# Designing a minibinder against a DUF3024 domain-containing protein

The target is a DUF3024 domain-containing protein from Gammaproteobacteria.

Target sequence: MSFEGFMAISEFEVFKVEKAAKQFCLNKNNPFPPEQLYIDYRMEDQTLYFLEVRPKWDDPTLKTEFPVAKFIYIKKDKVWKLYWPRQNSKWQQYAPDGINQHLEPLFKIVSEDLKGCFWG

Starting minibinder, 74 residues: GKSISEQIRDFRERVKELREEVSDSDPLNMLLDQISRILNVVEANKKTDLKKVMMGFSFINFLLAIINYRIAQR

Structure prediction before any mutation:
């Protein structure tokens, strides 16, 4: 395993990613009260996730998380790759425009969801 | 009004209709799968646990509201 492949985004870059992700979650149009449904993010290594959070149906004191989108940073190419969740817990790379140096255009793809891939 | 068994049948029919309206790869199928799983639990408990039945129906209506909202946004 290459040490360079292990060296993900710097702490400063992670801070910028998390700030943008947090803003996306706050701005996402959501007709449901936050105690019923909200969007959250998780940043793990080179991967950003968006998650939908709902109460557990048979114990509303617990929360369940459902995948919305995944963005993997490819350091060699300095690009993000966008993925959407399949029914079988597998991630599918978004096509044709799911690769970008910047997250903002990819966030727009997720929010607009023209192909019905993310909000399910 | 409708019996619990009739409500289960009506929800299963609605799920079937919605699956026919979306493609196999559509992420809305994940919500439909969850509704189906809740219906199975509700059916198994319909004679013994009214609280779980009512919680199940309430949550199914919530999931249907999400589905309807998301279809309308397309």
């Amino acid at each position: 395993m290459s040490f360079e492949g292990f060296m993900a985004i710097s702490e400063f870059e992670v801070f910028k990613v998390e700030k943008a992700a947090k803003q996306f979650c706050l701005n996402k149009n959501n007709p449901f009260p936050p105690e019923q449904l909200y969007i959250d993010y998780r940043m793990e290594d080179q991967t950003l996730y968006f998650l939908e959070v709902r109460p557990k149906w048979d114990d509303p004191t617990l929360k369940t998380e459902f995948p919305v989108a995944k963005f993997i940073y490819i350091k060699k190419d300095k690009v993000w790759k966008l993925y959407w969740p399949r029914q079988n817990s597998k991630w599918q790379q978004y096509a044709p425009d799911g690769i970008n140096q910047h997250l903002e255009p990819l966030f727009k793809i997720v929010s607009e969801d023209l192909k019905g891939c993310f909000w399910g | 009004g409708k019996s619990i068994s009739e409500q289960i049948r009506d929800f299963r029919e609605r799920v079937k209709e919605l699956r026919e309206e979306v493609s196999d790869s559509d992420p809305l199928n994940m919500l439909l799968d969850q509704i189906s799983r809740i219906l199975n639990v509700v059916e198994a408990n319909k004679k013994t646990d009214l609280k779980k039945v009512m919680m199940g129906f309430s949550f199914i209506n919530f999931l249907l509201a999400i589905i309807n909202y998301r279809i309308a946004q397309r």

Every structure and every effect on binding described here is a computational prediction, not an experimental measurement.

## Step 1: N29G

N29G, in the binder's second helix, is strongly disfavored by the calculation. The asparagine rests against target Q87, and with glycine there the binder can no longer be placed reliably. Glycine removes the side chain and tends to loosen helices, which may be more than this particular sequence can absorb. The starting design remains the baseline.

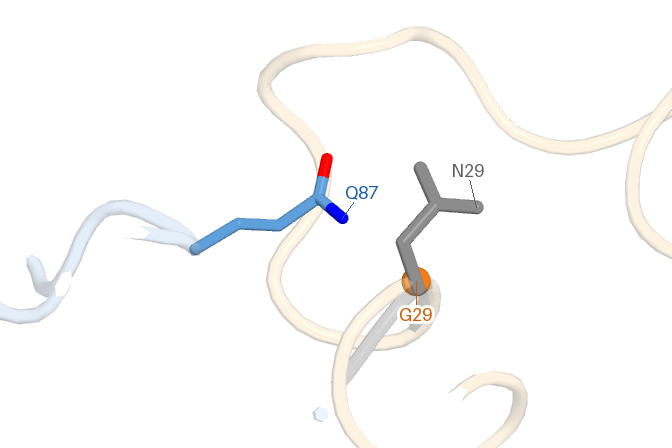
N29G overlaid on the earlier pose near target Q87, with the old side chain in gray, the new residue in orange and the target in blue. Dashes in these pictures mark polar contacts in a single prediction; the text goes by what most predictions agree on, which may be fewer bonds.

## Step 2: V41W

V41W, further along helix 2, ranks far worse and is dropped. Valine makes a compact hydrophobic contact with target W57, a loop residue. The variant has no trustworthy pose, but a likely reading is that a bulky indole does not fit in the valine's space.

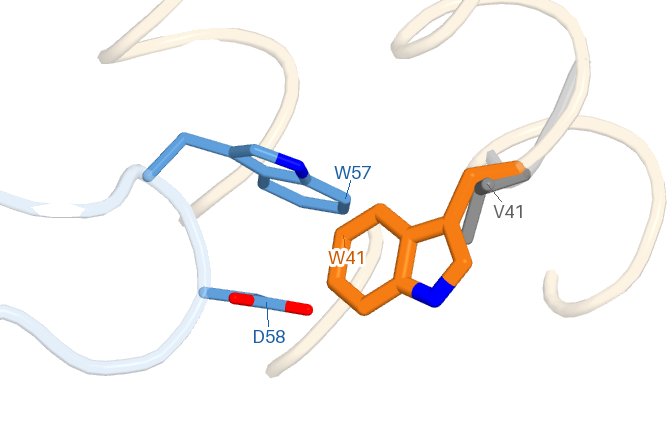
V41W overlaid on the earlier pose, with target W57 and D58.

## Step 3: Y69M

Y69M, in helix 3, is predicted to be deleterious and is not kept. Tyrosine hydrogen-bonds to target N29 and lies against target P31. Methionine keeps the proline contact and reaches target F32, but the hydrogen bond goes, as does the contact between binder M30 and target Q87. A flat ring may suit the proline surface better than a flexible chain does.

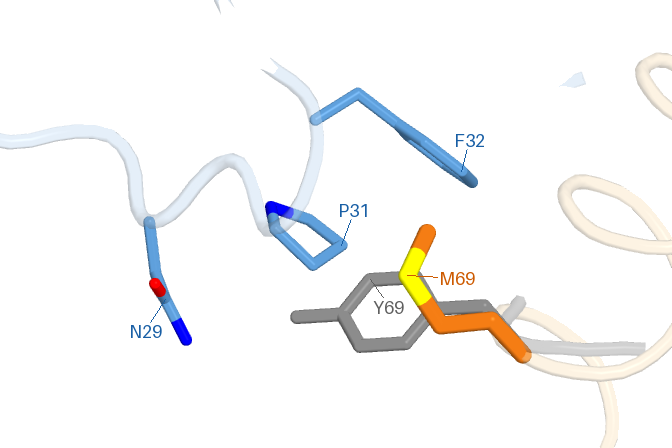
Y69M beside target N29, P31 and F32.

## Step 4: R74G

With R74G at its C-terminus, the design is expected to be a much weaker binder, so the arginine stays. R74 only grazes target G116, yet the variant has no dependable placement. So slight a contact does not explain so large a drop.

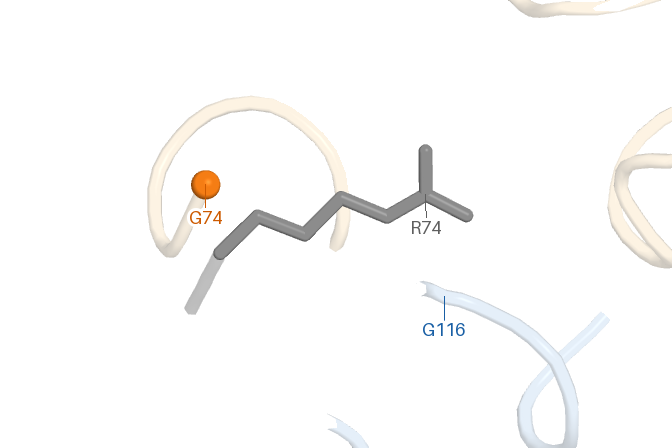
R74G superimposed on the earlier pose, next to target G116.

## Step 5: V41I

V41I ranks far worse than the baseline and is discarded. Isoleucine adds just one methylene group to the side chain that meets target W57, but the binding mode becomes uncertain. Taken with V41W, this suggests that the position has little spare room, even for a chemically conservative swap.

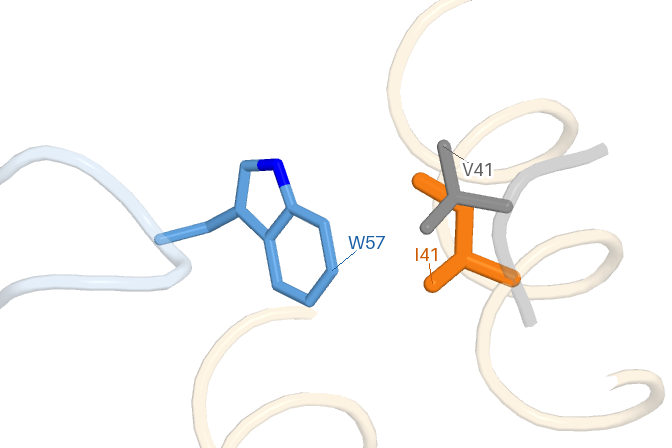
V41I next to target W57.

## Step 6: P27E

The calculation heavily disfavors P27E, near the start of helix 2, and proline is retained. It nestles against G116, C117, F118 and G120 at the target's C-terminal end, whereas the glutamate variant finds no convincing pose. A flexible, charged side chain is probably a poor substitute for a compact nonpolar ring on this patch.

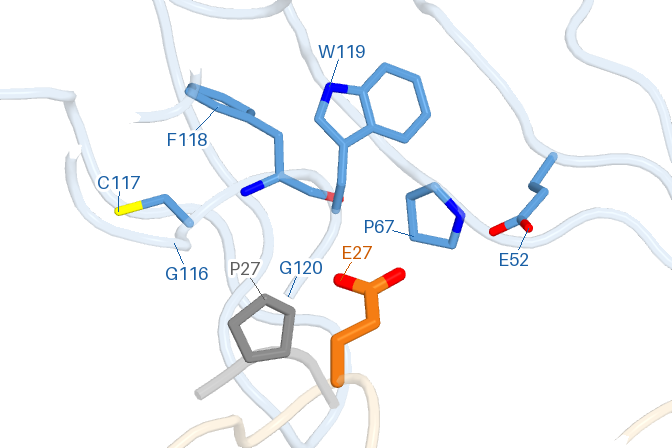
P27E with target E52, P67 and the stretch from G116 to G120.

## Step 7: R70S

R70S, in helix 3, is predicted to be highly deleterious and is rejected. Arginine forms a salt bridge with E52 on a target strand and leans on target W119. Serine is uncharged and presumably too short to do either job, which could be why the complex is no longer modelled with confidence.

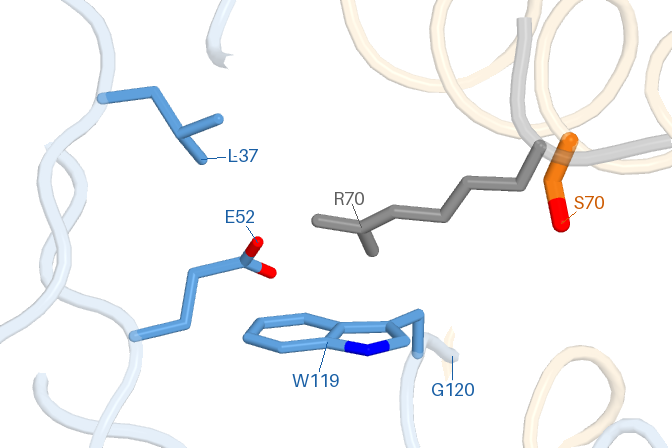
R70S overlaid on the earlier pose, with target L37, E52, W119 and G120.

## Step 8: I66F

I66F ranks far worse, leaving the baseline unchanged. This helix 3 isoleucine sits against the hydrophobic target residues F32 and L37. Phenylalanine is also nonpolar but yields no reliable pose, so its larger, rigid ring is the likely problem.

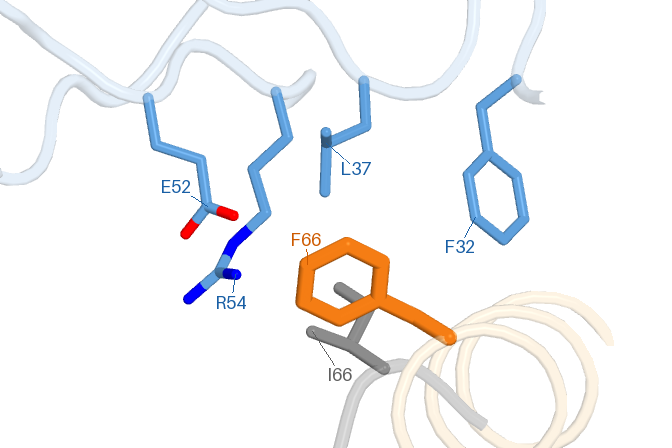
I66F among target F32, L37, E52 and R54.

## Step 9: Q34E

Q34E, in helix 2, is favored by the calculation and becomes the new baseline. The glutamine's hydrogen bond to R54, on a target strand, turns into a salt bridge. Glutamate has nearly the same shape, so the gain plausibly comes from placing a negative charge beside the arginine without needing extra room. Elsewhere, binder Y69 picks up target F32, while binder M30 loses touch with target Q87.

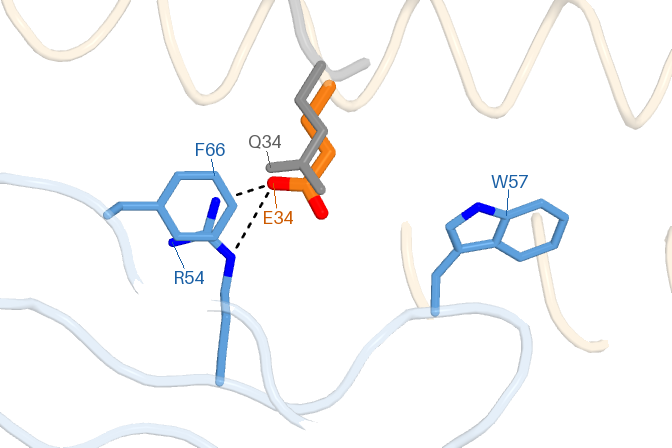
Q34E with target R54, W57 and F66.

## Step 10: K52F

Adding K52F to the Q34E baseline is expected to give a much weaker binder, and the swap is dropped. Both lysine and phenylalanine lie against target W57 from helix 3, so the contacts leave the result unexplained. An aromatic neighbor on the target is evidently no guarantee that an aromatic swap will help.

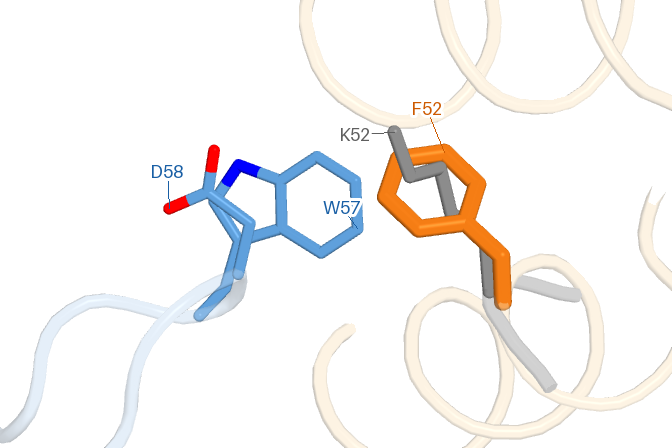
K52F beside target W57 and D58.

## Step 11: F62M

F62M, in helix 3, ranks worse and is not carried forward. Phenylalanine touches target Q36 and R54 in this baseline, while methionine reaches only Q36. Binder A65 also loses target F32, although binder Y69 gains a hydrogen bond to target N29. Thinner packing may matter in this sequence, but the contacts alone do not establish the cause.

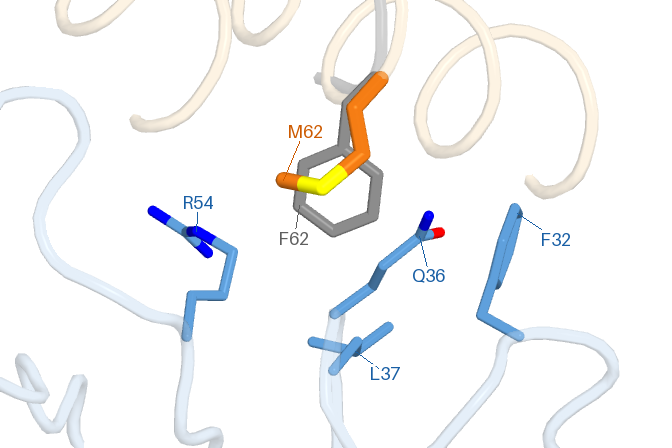
F62M among target F32, Q36, L37 and R54.

## Step 12: F59Y

F59Y is predicted to be beneficial and joins Q34E in the baseline. The helix 3 phenylalanine rests on target P55 and W57. Tyrosine stays against W57 and adds hydrogen bonds to target R54 and the backbone of P55. The likely advantage is a hydroxyl that finds polar partners while the ring keeps its aromatic neighbor.

Contacts also appear elsewhere: binder D33 hydrogen-bonds to target Q87, binder E34 meets target F66, and binder F62 meets target L37.

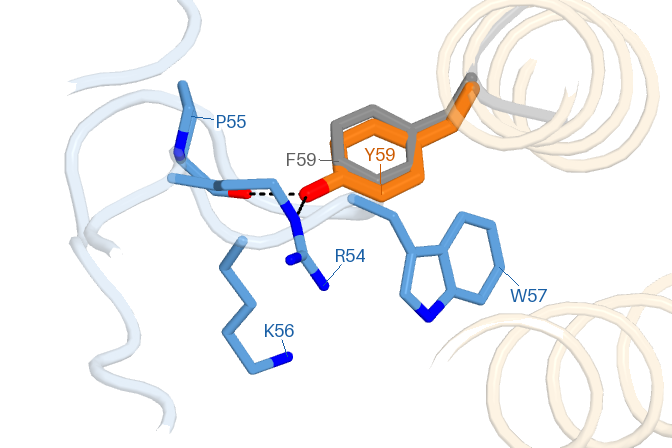
F59Y with target R54, P55, K56 and W57.

## Step 13: N29G

N29G, now made alongside Q34E and F59Y, ranks better and enters the baseline. The asparagine only brushes target Q87 here, whereas glycine hydrogen-bonds to it through the backbone. Binder D26 gains contacts with target W84 and R86, including a salt bridge to the arginine. In exchange, binder P27 loses target G116, and binder R74 loses its packing and hydrogen bond with target G120.

Removing the side chain may let this end of helix 2 settle closer to the target. The same swap is strongly disfavored in step 1, so its value depends on the rest of the sequence, perhaps because the interactions around target R54 now hold the binder in place.

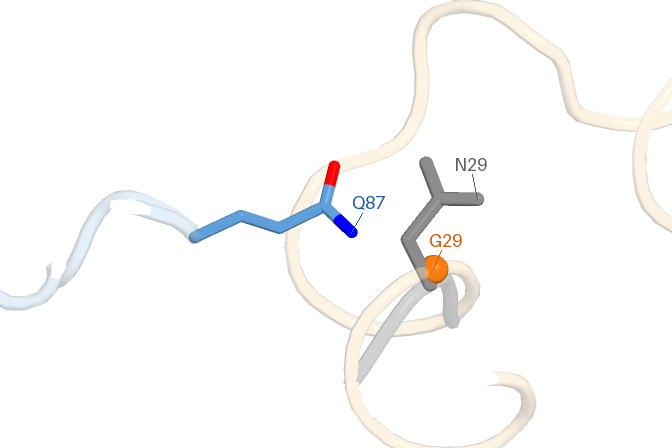
N29G next to target Q87.

## Step 14: F62L

F62L is predicted to be neutral, so the baseline keeps phenylalanine. The ring contacts target F32, Q36, L37 and R54, and leucine holds on to only F32 and Q36. Binder Y59 gains packing with target P55, and binder Y69 with target F32, which may offset the loss.

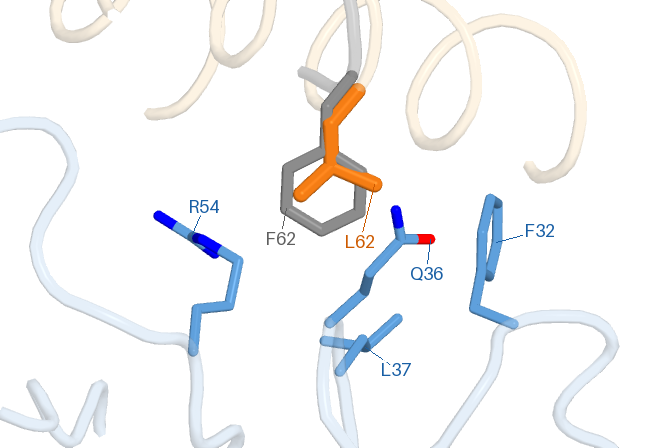
F62L among target F32, Q36, L37 and R54.

## Step 15: Y69H

Y69H ranks about level with the baseline and is not adopted. Tyrosine now simply lies against target P31, with no hydrogen bond to target N29, and histidine does the same. A smaller aromatic ring appears sufficient for that contact.

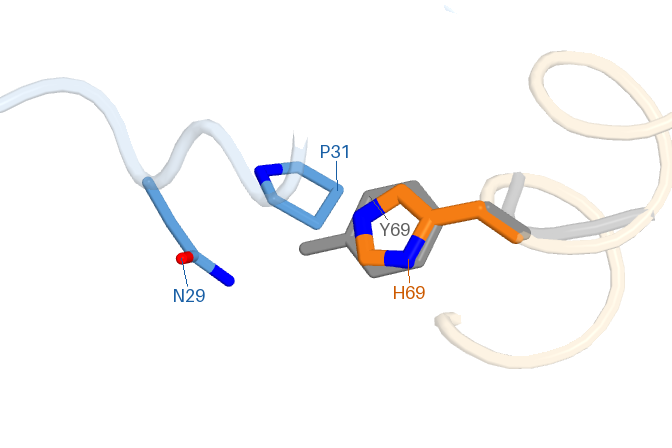
Y69H beside target N29 and P31.

## Step 16: I66L

The calculation neither favors nor disfavors I66L, and isoleucine stays. Leucine preserves the contacts with target F32 and L37, while binder Y59 gains packing with target P55 and binder L63 loses target R54. Set against I66F on the earlier baseline, this suggests that size matters more here than the position of the branch.

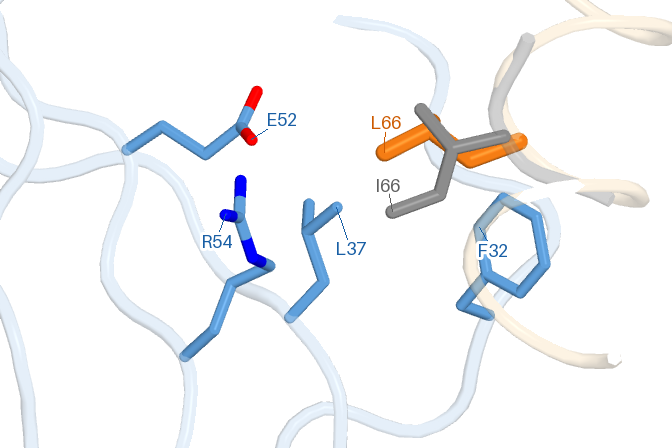
I66L with target F32, L37, E52 and R54.

## Step 17: F62R

F62R is expected to bind about as well as the baseline, which stays as it is. Arginine keeps target Q36 but gives up F32, L37 and R54. Target F32 also loses binder A65 and gains binder Y69. The contacts do not show why this costs so little, and they caution against blaming step 11 on lost packing alone.

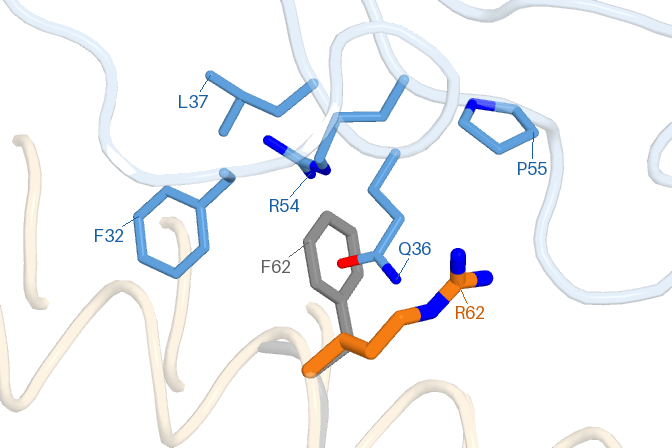
F62R among target F32, Q36, L37, R54 and P55.

## Step 18: Y69W

Y69W is predicted to be neutral and is not kept. Tryptophan covers target P31 as tyrosine does and extends to target N29, while binder R70 gains a hydrogen bond to the backbone of target W119. The added contacts bring no clear gain, consistent with a ring against the proline being enough.

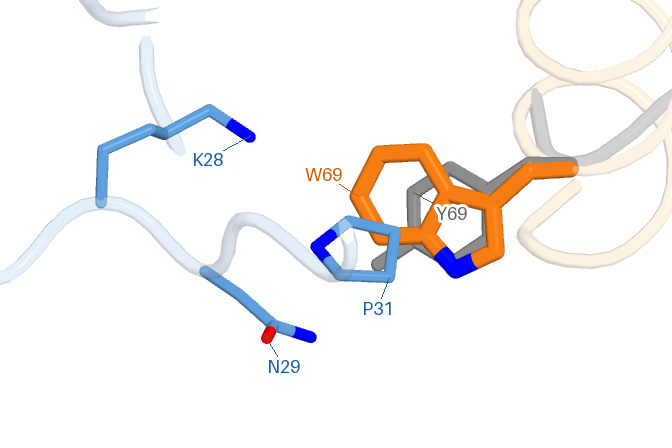
Y69W beside target K28, N29 and P31.

## Step 19: Y59L

Y59L ranks far worse, so tyrosine is retained. It hydrogen-bonds to target R54 and the P55 backbone while resting on W57, and the leucine variant cannot be placed with any certainty. Leucine lacks both the hydroxyl and the aromatic ring, so either loss, or both, may be responsible.

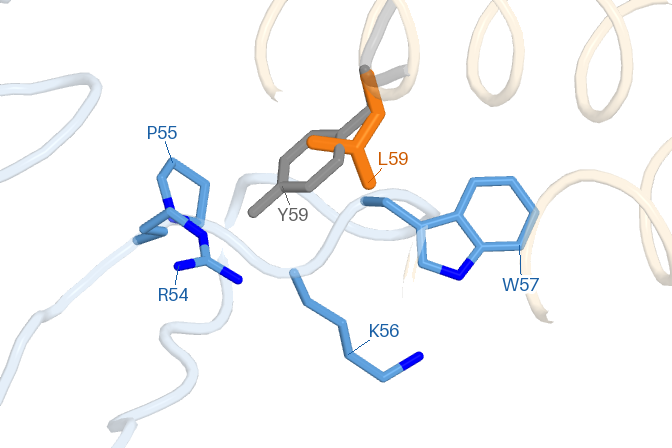
Y59L overlaid on the earlier pose, with target R54, P55, K56 and W57.

## The resulting design

The best design overall carries Q34E, F59Y and N29G. It ranks far better than the starting sequence, and its interface is predicted with confidence.

Final sequence: GKSISEQIRDFRERVKELREEVSDSDPLGMLLDEISRILNVVEANKKTDLKKVMMGFSYINFLLAIINYRIAQR

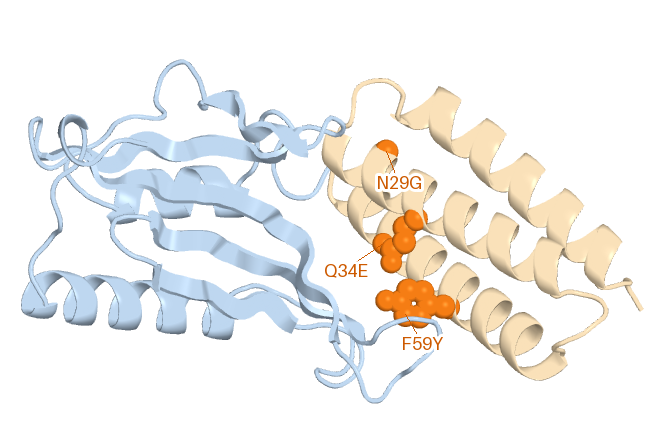
The whole final complex, with the target in pale blue, the binder in pale orange and the changed positions N29G, Q34E and F59Y as orange spheres.

## What this target wants from a binder

The predictions favor a binder that engages target R54 from both helices, with a glutamate at 34 for the salt bridge and a tyrosine at 59 that also reaches the target's P55 backbone and W57. They favor keeping binder R70 against target E52 and W119, binder P27 against the target's C-terminal loop, and binder V41 and K52 beside target W57. Position 66 suits a medium-sized aliphatic side chain, isoleucine or leucine, against target F32 and L37.

Glycine at binder position 29 is favored with E34 and Y59 in place, where it comes with a salt bridge from binder D26 to target R86, but it is strongly disfavored in the starting sequence. In the final background, position 62 accepts leucine or arginine and position 69 accepts histidine or tryptophan, all without gain. Methionine ranks worse at both on earlier baselines.

The calculations argue against enlarging binder V41, putting phenylalanine at 52 or 66, placing glutamate at 27, shortening R70 to serine or replacing Y59 with leucine. R74G is also strongly disfavored in the starting design, so a residue with little visible contact should not be assumed free to change.